# Fitting a minibinder to an acyl-CoA dehydrogenase family protein

A surface rich in methionine and leucine offers a binder plenty of hydrophobic area, but few directional interactions to hold it in register. This site, on an acyl-CoA dehydrogenase family protein from Bradyrhizobium sp., posed that problem: a binder had to follow the shape of nonpolar helices while accommodating the aromatic rings and charged groups around them.

Target sequence: MLSELRQEFAATAAQHDADGSFPFANFKRLAEARLLALTVPKRFGGLGGGISEAARLVAAVGAGEASTGLVLQMNCMMQYLLGRRQPPEQIMH

Starting minibinder, 87 residues with four helices: MELERYLRKFGTDPLEEKGRAARKLIRVARRNGGRRRAVEKVAKVIMDRMFKILKKYLGDLTEEDLEDFEDFGELLVKVLEDIVRNR

Folding the sequences together gives this model.
């Protein structure tokens, strides 16, 4: 799966660099695979992945398309740290 | 369900805006030749912003939170080096 994501995202990366367009398809693909919620705890509908899983995914995705990888890394970090310190009896602002 | 969406899409910034910021930061690192020092500066900007967001949502951070935050910081530096080099 990871090499397929890398190759798939790499296929359009030069085009996006050339025309400045945002790679929406990359994020749709990640969402369909539930990888945008990789480090979200399973009880909240995520995959429950940790730092090692995030590192492997982000490295593969970033090798395909750099900005996708960096956004994903930031999402994984926040999801992991926030998800660990629930439970939210109240909604945080 | 509400928390689930929040945790998955923290900060509520549109992905496109995050992507534009990411592209700018990557370009800065690449224009400086991908040197370790340039990569570390970019990582610090990202980590400082993420730290402010974490404090906003979590309040006081525990020692465990800070240790994991540091681990992600090290990961960010490695990811940026690989991303800049693979271009």
């Amino acid at each position: 799966m990871l090499s397929e994501l890398r190759q798939e995202f790499a296929a359009t990366a030069a085009q996006h660099d050339a025309d400045g367009s945002f790679p929406f398809a990359n994020f749709k693909r990640l969402a369909e695979a539930r990888l945008l919620a990789l480090t979200v705890p399973k009880r909240f509908g995520g995959l429950g992945g940790g730092i090692s899983e995030a590192a492997r995914l982000v490295a593969a995705v970033g090798a395909g398309e750099a900005s996708t990888g960096l956004v994903l890394q930031m999402n994984c970090m926040m999801q992991y740290l926030l998800g660990r310190r629930q439970p939210p009896e109240q909604i945080m602002h | 369900m509400e928390l689930e969406r929040y945790l998955r899409k923290f900060g509520t910034d549109p992905l496109e805006e995050k992507g534009r910021a990411a592209r700018k930061l990557i370009r800065v690192a690449r224009r400086n030749g991908g040197r370790r020092r340039a990569v570390e500066k970019v990582a610090k900007v990202i980590m400082d912003r993420m730290f402010k967001i974490l404090k906003k949502y979590l309040g006081d951070l525990t020692e465990e939170d800070l240790e994991d935050f540091e681990d992600f910081g090290e990961l960010l530096v490695k990811v940026l080096e690989d991303i800049v080099r693979n271009r």

All structures here were generated by a model, and the effects on binding were predicted from those interfaces, not measured. In each trial, a script made one or two mutations in the current lead, the best binder design up to that point.

## The methionine patch and its flanks

Trial 1 introduced M50H+F72W. Binder Met50 lay against the target's Met74, Met77 and Met78, while binder Phe72 touched target Ile51, Cys76, Met77 and Tyr80. The pair was predicted to be beneficial and was carried forward. His50 kept the methionine contacts, and Trp72 retained its predecessor's partners while also reaching target Ala54. The larger indole may have filled that space better, although this trial could not separate the two mutations.

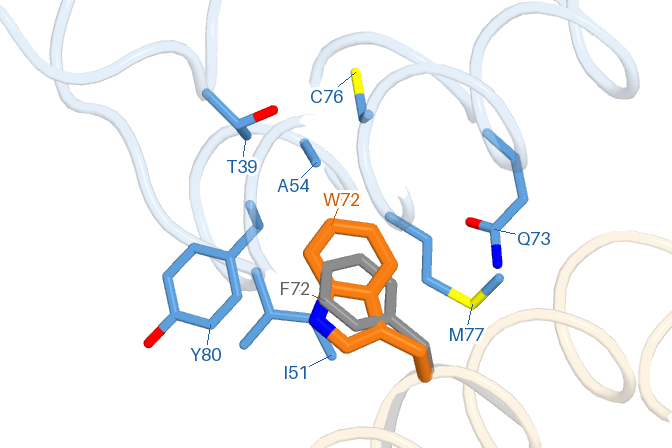
F72W near target Ile51, Ala54, Met77 and Tyr80, with the old side chain gray, the new one orange and target residues blue. Only one of the repeated predictions is pictured each time, with dashes for its possible hydrogen bonds; the discussion ignores those that don't recur across predictions.

Trial 2 tried A22Y+I46F. The binder's Ala22, on helix 2, sat against target Ser67 and Leu70, and its Ile46, on helix 3, against Leu70 and Met74. The predicted effect was deleterious. Tyr22 reached target Val71 and Met74, but Phe46 lost Met74, and binder Leu15, Lys18 and Ile26 also gave up contacts. Adding two rings at a close junction may have pushed helix 2 out of place.

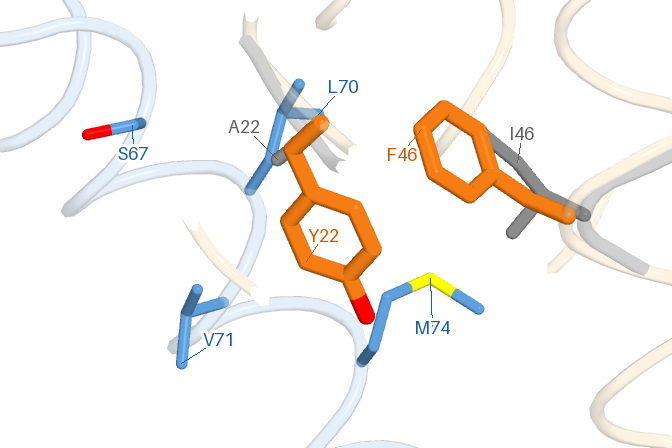
A22Y+I46F beside target Ser67, Leu70, Val71 and Met74.

In trial 3, Y57K replaced a helix 3 tyrosine that rested on target Leu82. This was predicted to be strongly deleterious. The variant could not be placed reliably on the target, so there were no trustworthy new contacts to explain the drop.

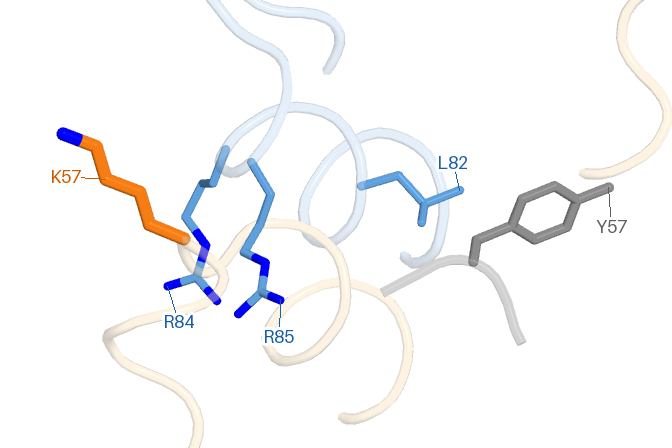
Y57K, with the variant laid onto the earlier design's pose, near target Leu82, Arg84 and Arg85.

## Along binder helices 2 and 4

Trial 4 combined V39I+V79S. Binder Val39 had no consistent contact with the target, whereas Val79, on helix 4, touched target Val58. The combination was predicted to be neutral and was not kept. Ile39 stayed out of the interface, and Ser79 hydrogen-bonded to target Gln73, perhaps offsetting the lost nonpolar contact.

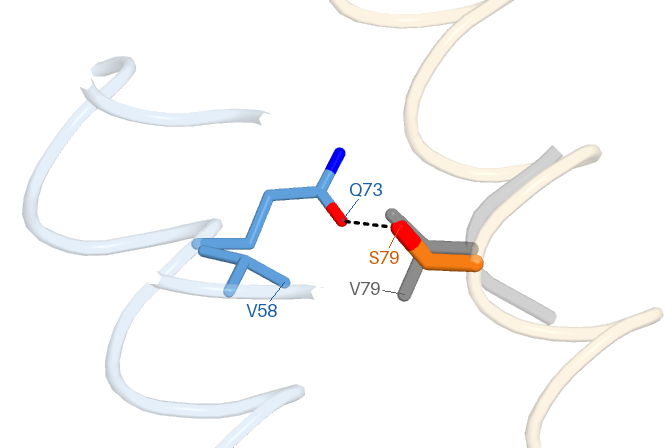
V79S with target Val58 and Gln73.

Trial 5, E16R, reversed the charge of a helix 2 residue lying against target Phe22 and Phe24. The prediction was neutral. Arg16 kept only Phe24, while binder Tyr6 picked up target Leu82. Both glutamate and arginine have methylene groups that can lean on a ring, which may have mattered more than their charges.

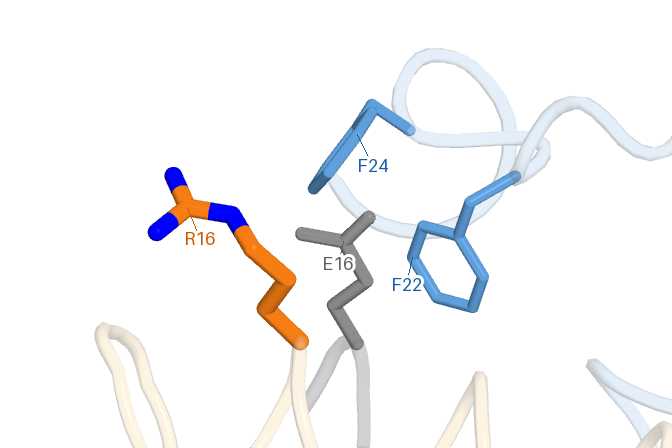
E16R beside target Phe22 and Phe24.

Trial 6 made L58A+W72Y. Binder Leu58 touched target Leu82 and Arg85, and binder Trp72 occupied the pocket lined by target Ile51, Ala54, Cys76, Met77 and Tyr80. Together the mutations were predicted to be deleterious. Ala58 kept a backbone hydrogen bond to Arg85 but no longer reached Leu82, and Tyr72 lost Ala54 and Cys76. Either loss of hydrophobic packing could have been responsible.

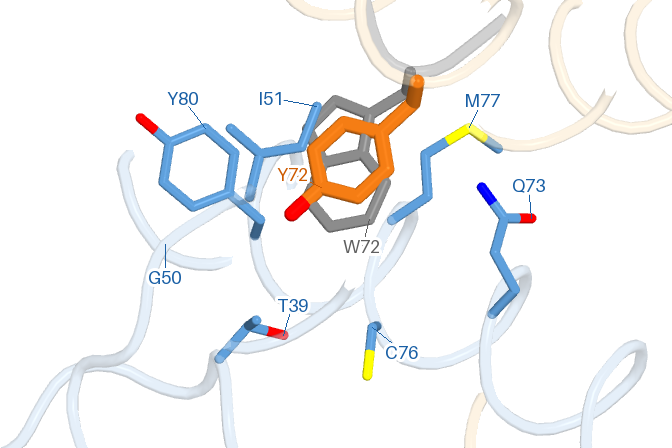
W72Y among target Ile51, Gln73, Cys76, Met77 and Tyr80.

Trial 7 tested D60S+L80Y. The backbone of the binder's loop residue Asp60 hydrogen-bonded to target Arg85, and Leu80 on helix 4 met target Leu70. The pair came out neutral in the prediction. Ser60 preserved its bond, and the new tyrosine lay along target Ala66, Gly69 and Leu70, hydrogen-bonding to the backbone there. Binder Leu58, however, lost its bond to Arg85, so gains and losses may have balanced.

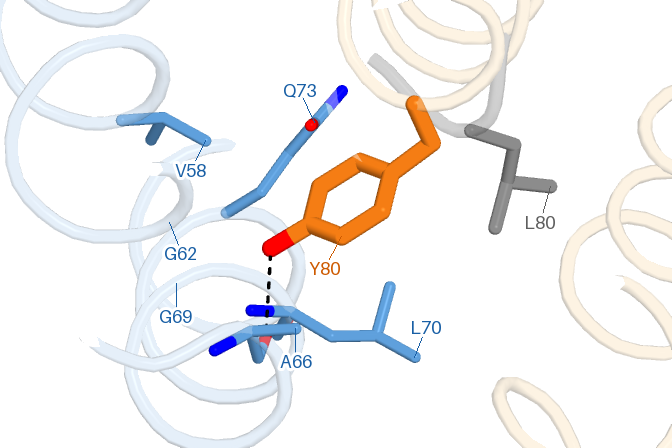
L80Y near target Ala66, Gly69, Leu70 and Gln73.

Trial 8 introduced G19Y on helix 2, where the glycine only grazed target Phe22, Ser67 and Val71. It was predicted to be strongly beneficial and joined M50H+F72W in the current lead. Tyr19 nestled against target Phe22, Pro23, Phe27, Glu65 and Ser67, and hydrogen-bonded to Glu65. Nearby, binder Arg23 gained a bond to the target backbone at Asp17 and lost the one at Ser21.

Tyrosine probably suited this vacant space because it offered a ring to the aromatic wall and a hydroxyl to the carboxylate. Replacing a flexible glycine may also have steadied the helix.

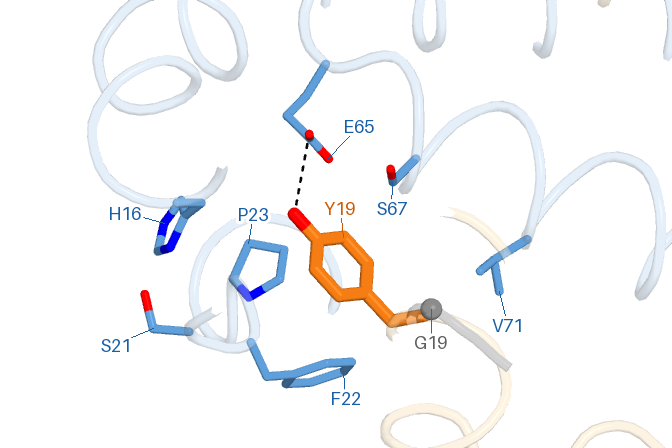
G19Y with target Phe22, Pro23, Glu65 and Ser67.

## Helix 4 and the loop leading into it

In trial 9, D60P changed the loop aspartate whose backbone bonded to target Arg85. The mutation was predicted to be neutral. Pro60 held the same bond, as serine had, suggesting that this interaction depended little on the side chain.

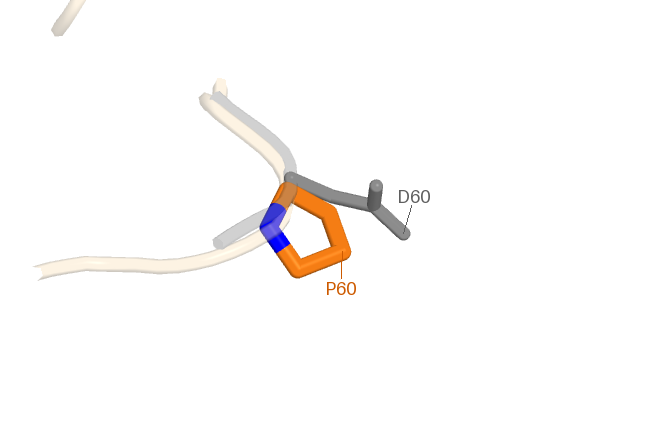
D60P, with no target residue close enough to be drawn.

Trial 10, W72F, restored the original residue in the pocket between target Ile51 and Met77, where the tryptophan by then also touched target Leu81. Reversion was predicted to be deleterious. Phe72 reached neither Ala54 nor Leu81, and binder Leu75 lost target Ile51. This single mutation isolated a contribution from tryptophan, most likely because its fused rings spanned the pocket more fully than one ring could.

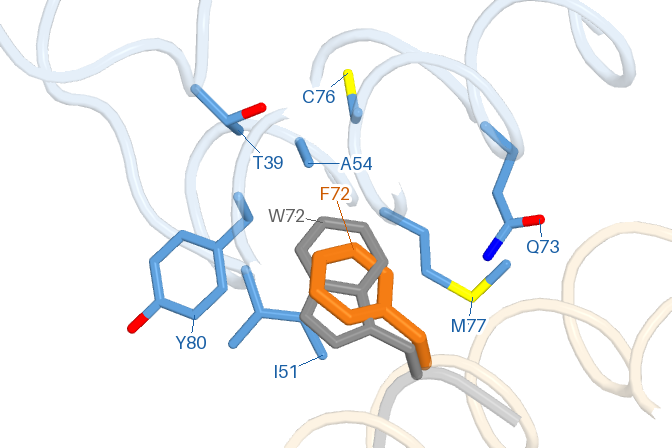
W72F among target Ile51, Ala54, Cys76, Met77 and Tyr80.

Trial 11 paired V79S+I83F near the end of helix 4, where Val79 touched target Val58 and Ile83 touched target Ala66. The computed effect was neutral. Phe83 spread across target Val58, Gly62, Ala66, Gly69 and Leu70. Ser79 bonded to target Gln73 while the backbone of binder Trp72 lost its own bond to that residue, possibly an even exchange.

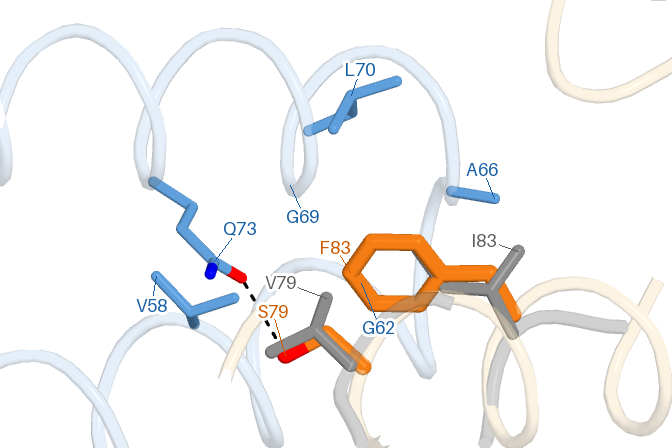
V79S+I83F near target Val58, Ala66, Leu70 and Gln73.

Trial 12 made I83F alone, again replacing the isoleucine on target Ala66. It too was predicted to be neutral, although the ring added target Gly62, Gly69 and Leu70. This glycine-rich surface may have been too shallow to bury a ring usefully.

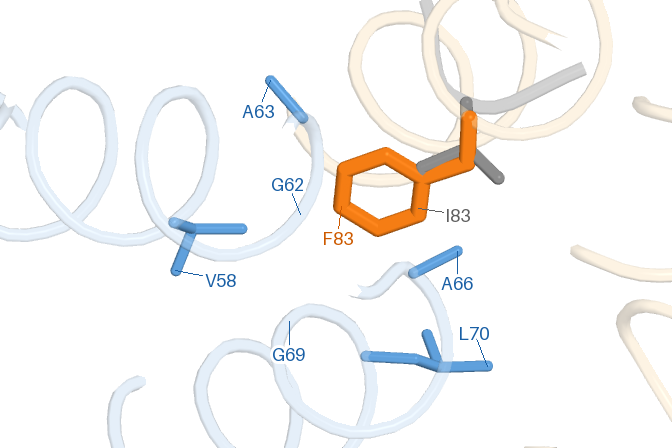
I83F against target Gly62, Ala66, Gly69 and Leu70.

## Helix 3 and the edges of the site

Trial 13 put two lysines on helix 3 with H50K+Y57K. Binder His50 lay on the target's methionine patch, and binder Tyr57 touched target Leu82 and Ile91. The pair was predicted to be neutral. Lys50 kept the methionines and Lys57 kept Leu82, presumably through their hydrocarbon stems. Y57K had fared far worse in trial 3, so its effect seemed to depend on context. Either Tyr19 or Lys50 in the binder might have made the difference.

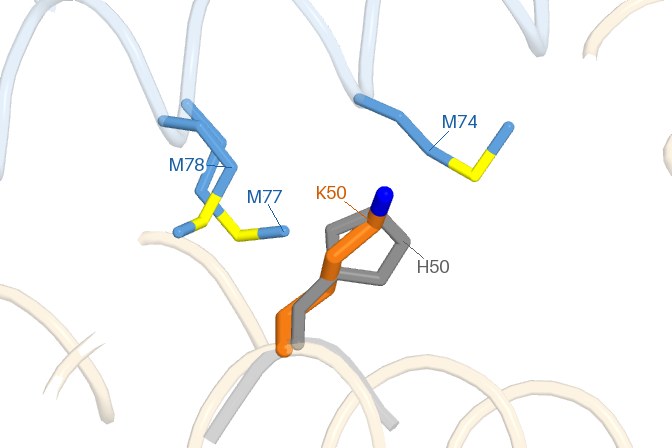
H50K over target Met74, Met77 and Met78.

Trial 14 tried K9W+E16I. Lys9 on helix 1 had no lasting target contact, and binder Glu16 leaned on target Phe22 and Phe24. A neutral effect was predicted. Trp9 found no stable partner and Ile16 touched only Phe22, supporting the idea that binder position 16 needed no particular charge.

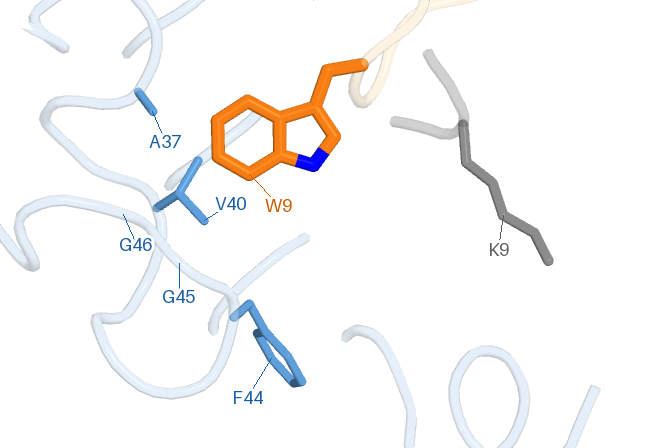
K9W, with the old binder laid onto the new pose, near target Val40 and Phe44.

In trial 15, K9L+D65E changed the same unengaged lysine and a helix 4 aspartate that formed salt bridges with target Arg84 and Arg85. These mutations were predicted to be neutral. Leu9 remained unengaged, and Glu65 paired only with Arg85 but also lay against it, which may have compensated.

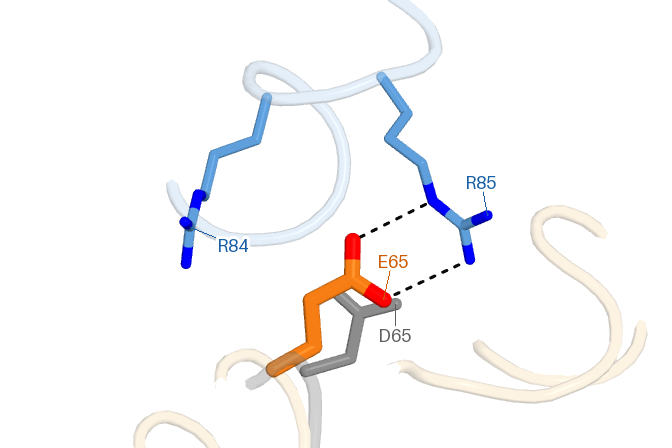
D65E beside target Arg84 and Arg85.

Trial 16, D68E, lengthened a helix 4 residue that touched target Tyr80 and formed a salt bridge with target Arg84. Its predicted effect was neutral. Glu68 lost the tyrosine but kept the charge pair, plausibly the more important interaction.

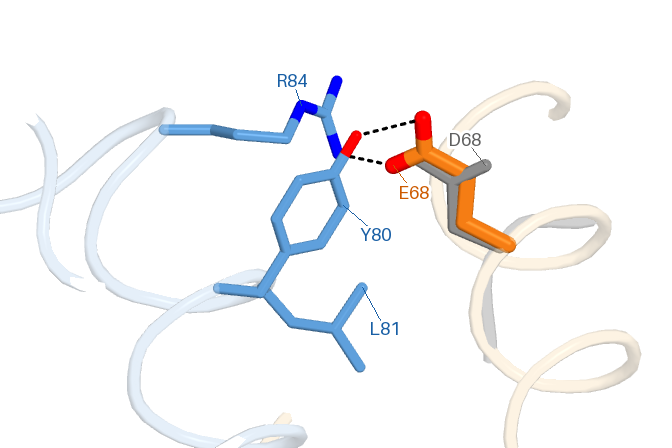
D68E with target Tyr80, Leu81 and Arg84.

Trial 17 combined M1E+D71E. Met1, at the binder's N terminus, made no persistent target contact, and Asp71 on helix 4 only brushed target Ile51. The pair was predicted to be strongly deleterious. Glu1 found no partner, Glu71 settled against Ile51, and binder Phe69 regained target Met77. These contacts did not explain the result, and neither mutation was tested alone.

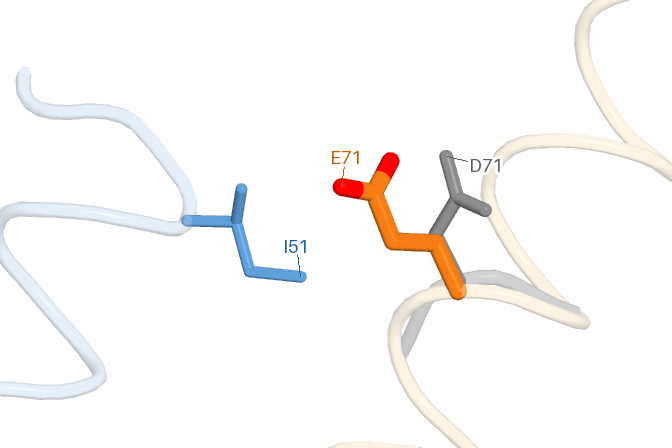
D71E next to target Ile51.

Trial 18 made K9R+I83F, changing the binder's unengaged Lys9 and the isoleucine resting on target Ala66. The outcome was predicted to be neutral. Arg9 stayed out of the interface, while Phe83 covered target Val58, Gly62, Ala66, Gly69 and Leu70. Broader contact with this surface again appeared to add little.

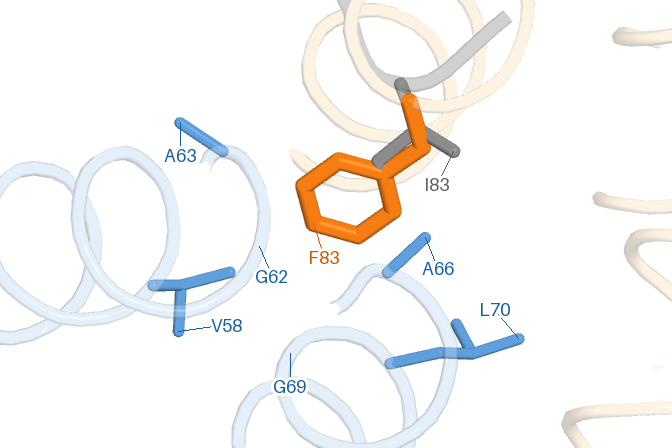
I83F near target Val58, Gly62, Ala66, Gly69 and Leu70.

## The interface as a whole

The best design was the one from trial 8, carrying G19Y+M50H+F72W. It was predicted to bind far better than the starting design, and its interface was modelled with confidence.

Final sequence: MELERYLRKFGTDPLEEKYRAARKLIRVARRNGGRRRAVEKVAKVIMDRHFKILKKYLGDLTEEDLEDFEDWGELLVKVLEDIVRNR

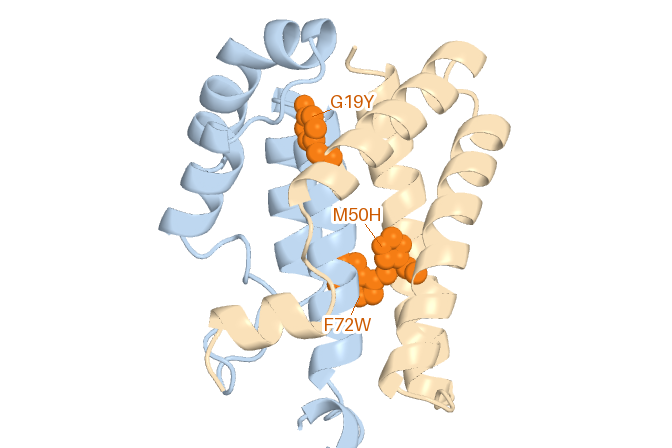
The final complex, with the target pale blue, the binder pale orange and side chains that differ from the start as orange spheres.

The predictions favored large aromatic side chains at two binder positions. At 19, that meant a tyrosine able to pack beside target Phe22 and Phe27 and hydrogen-bond to Glu65. At 72, it meant a tryptophan spanning the pocket from target Ile51 and Ala54 to Met77 and Leu81. Between them, binder Ala22, Ile46, His50, Leu54 and Leu58 covered the target's hydrophobic stretch from Leu70 to Leu82. Acidic residues at binder positions 64, 65 and 68 met target Arg84 and Arg85, with either aspartate or glutamate tolerated at 65 and 68.

The predictions were largely indifferent to the mutations tried at binder positions 9, 16, 39, 60, 79, 80 and 83, even when these added contacts. They gave reason for caution with lysine at 57, whose effect varied with context, and with the unexplained M1E+D71E pair. They also argued against adding rings at 22 and 46 together, and against shrinking Trp72, alone or along with Leu58. Overall, they favored filling empty pockets with matching chemistry and leaving closely packed positions uncrowded.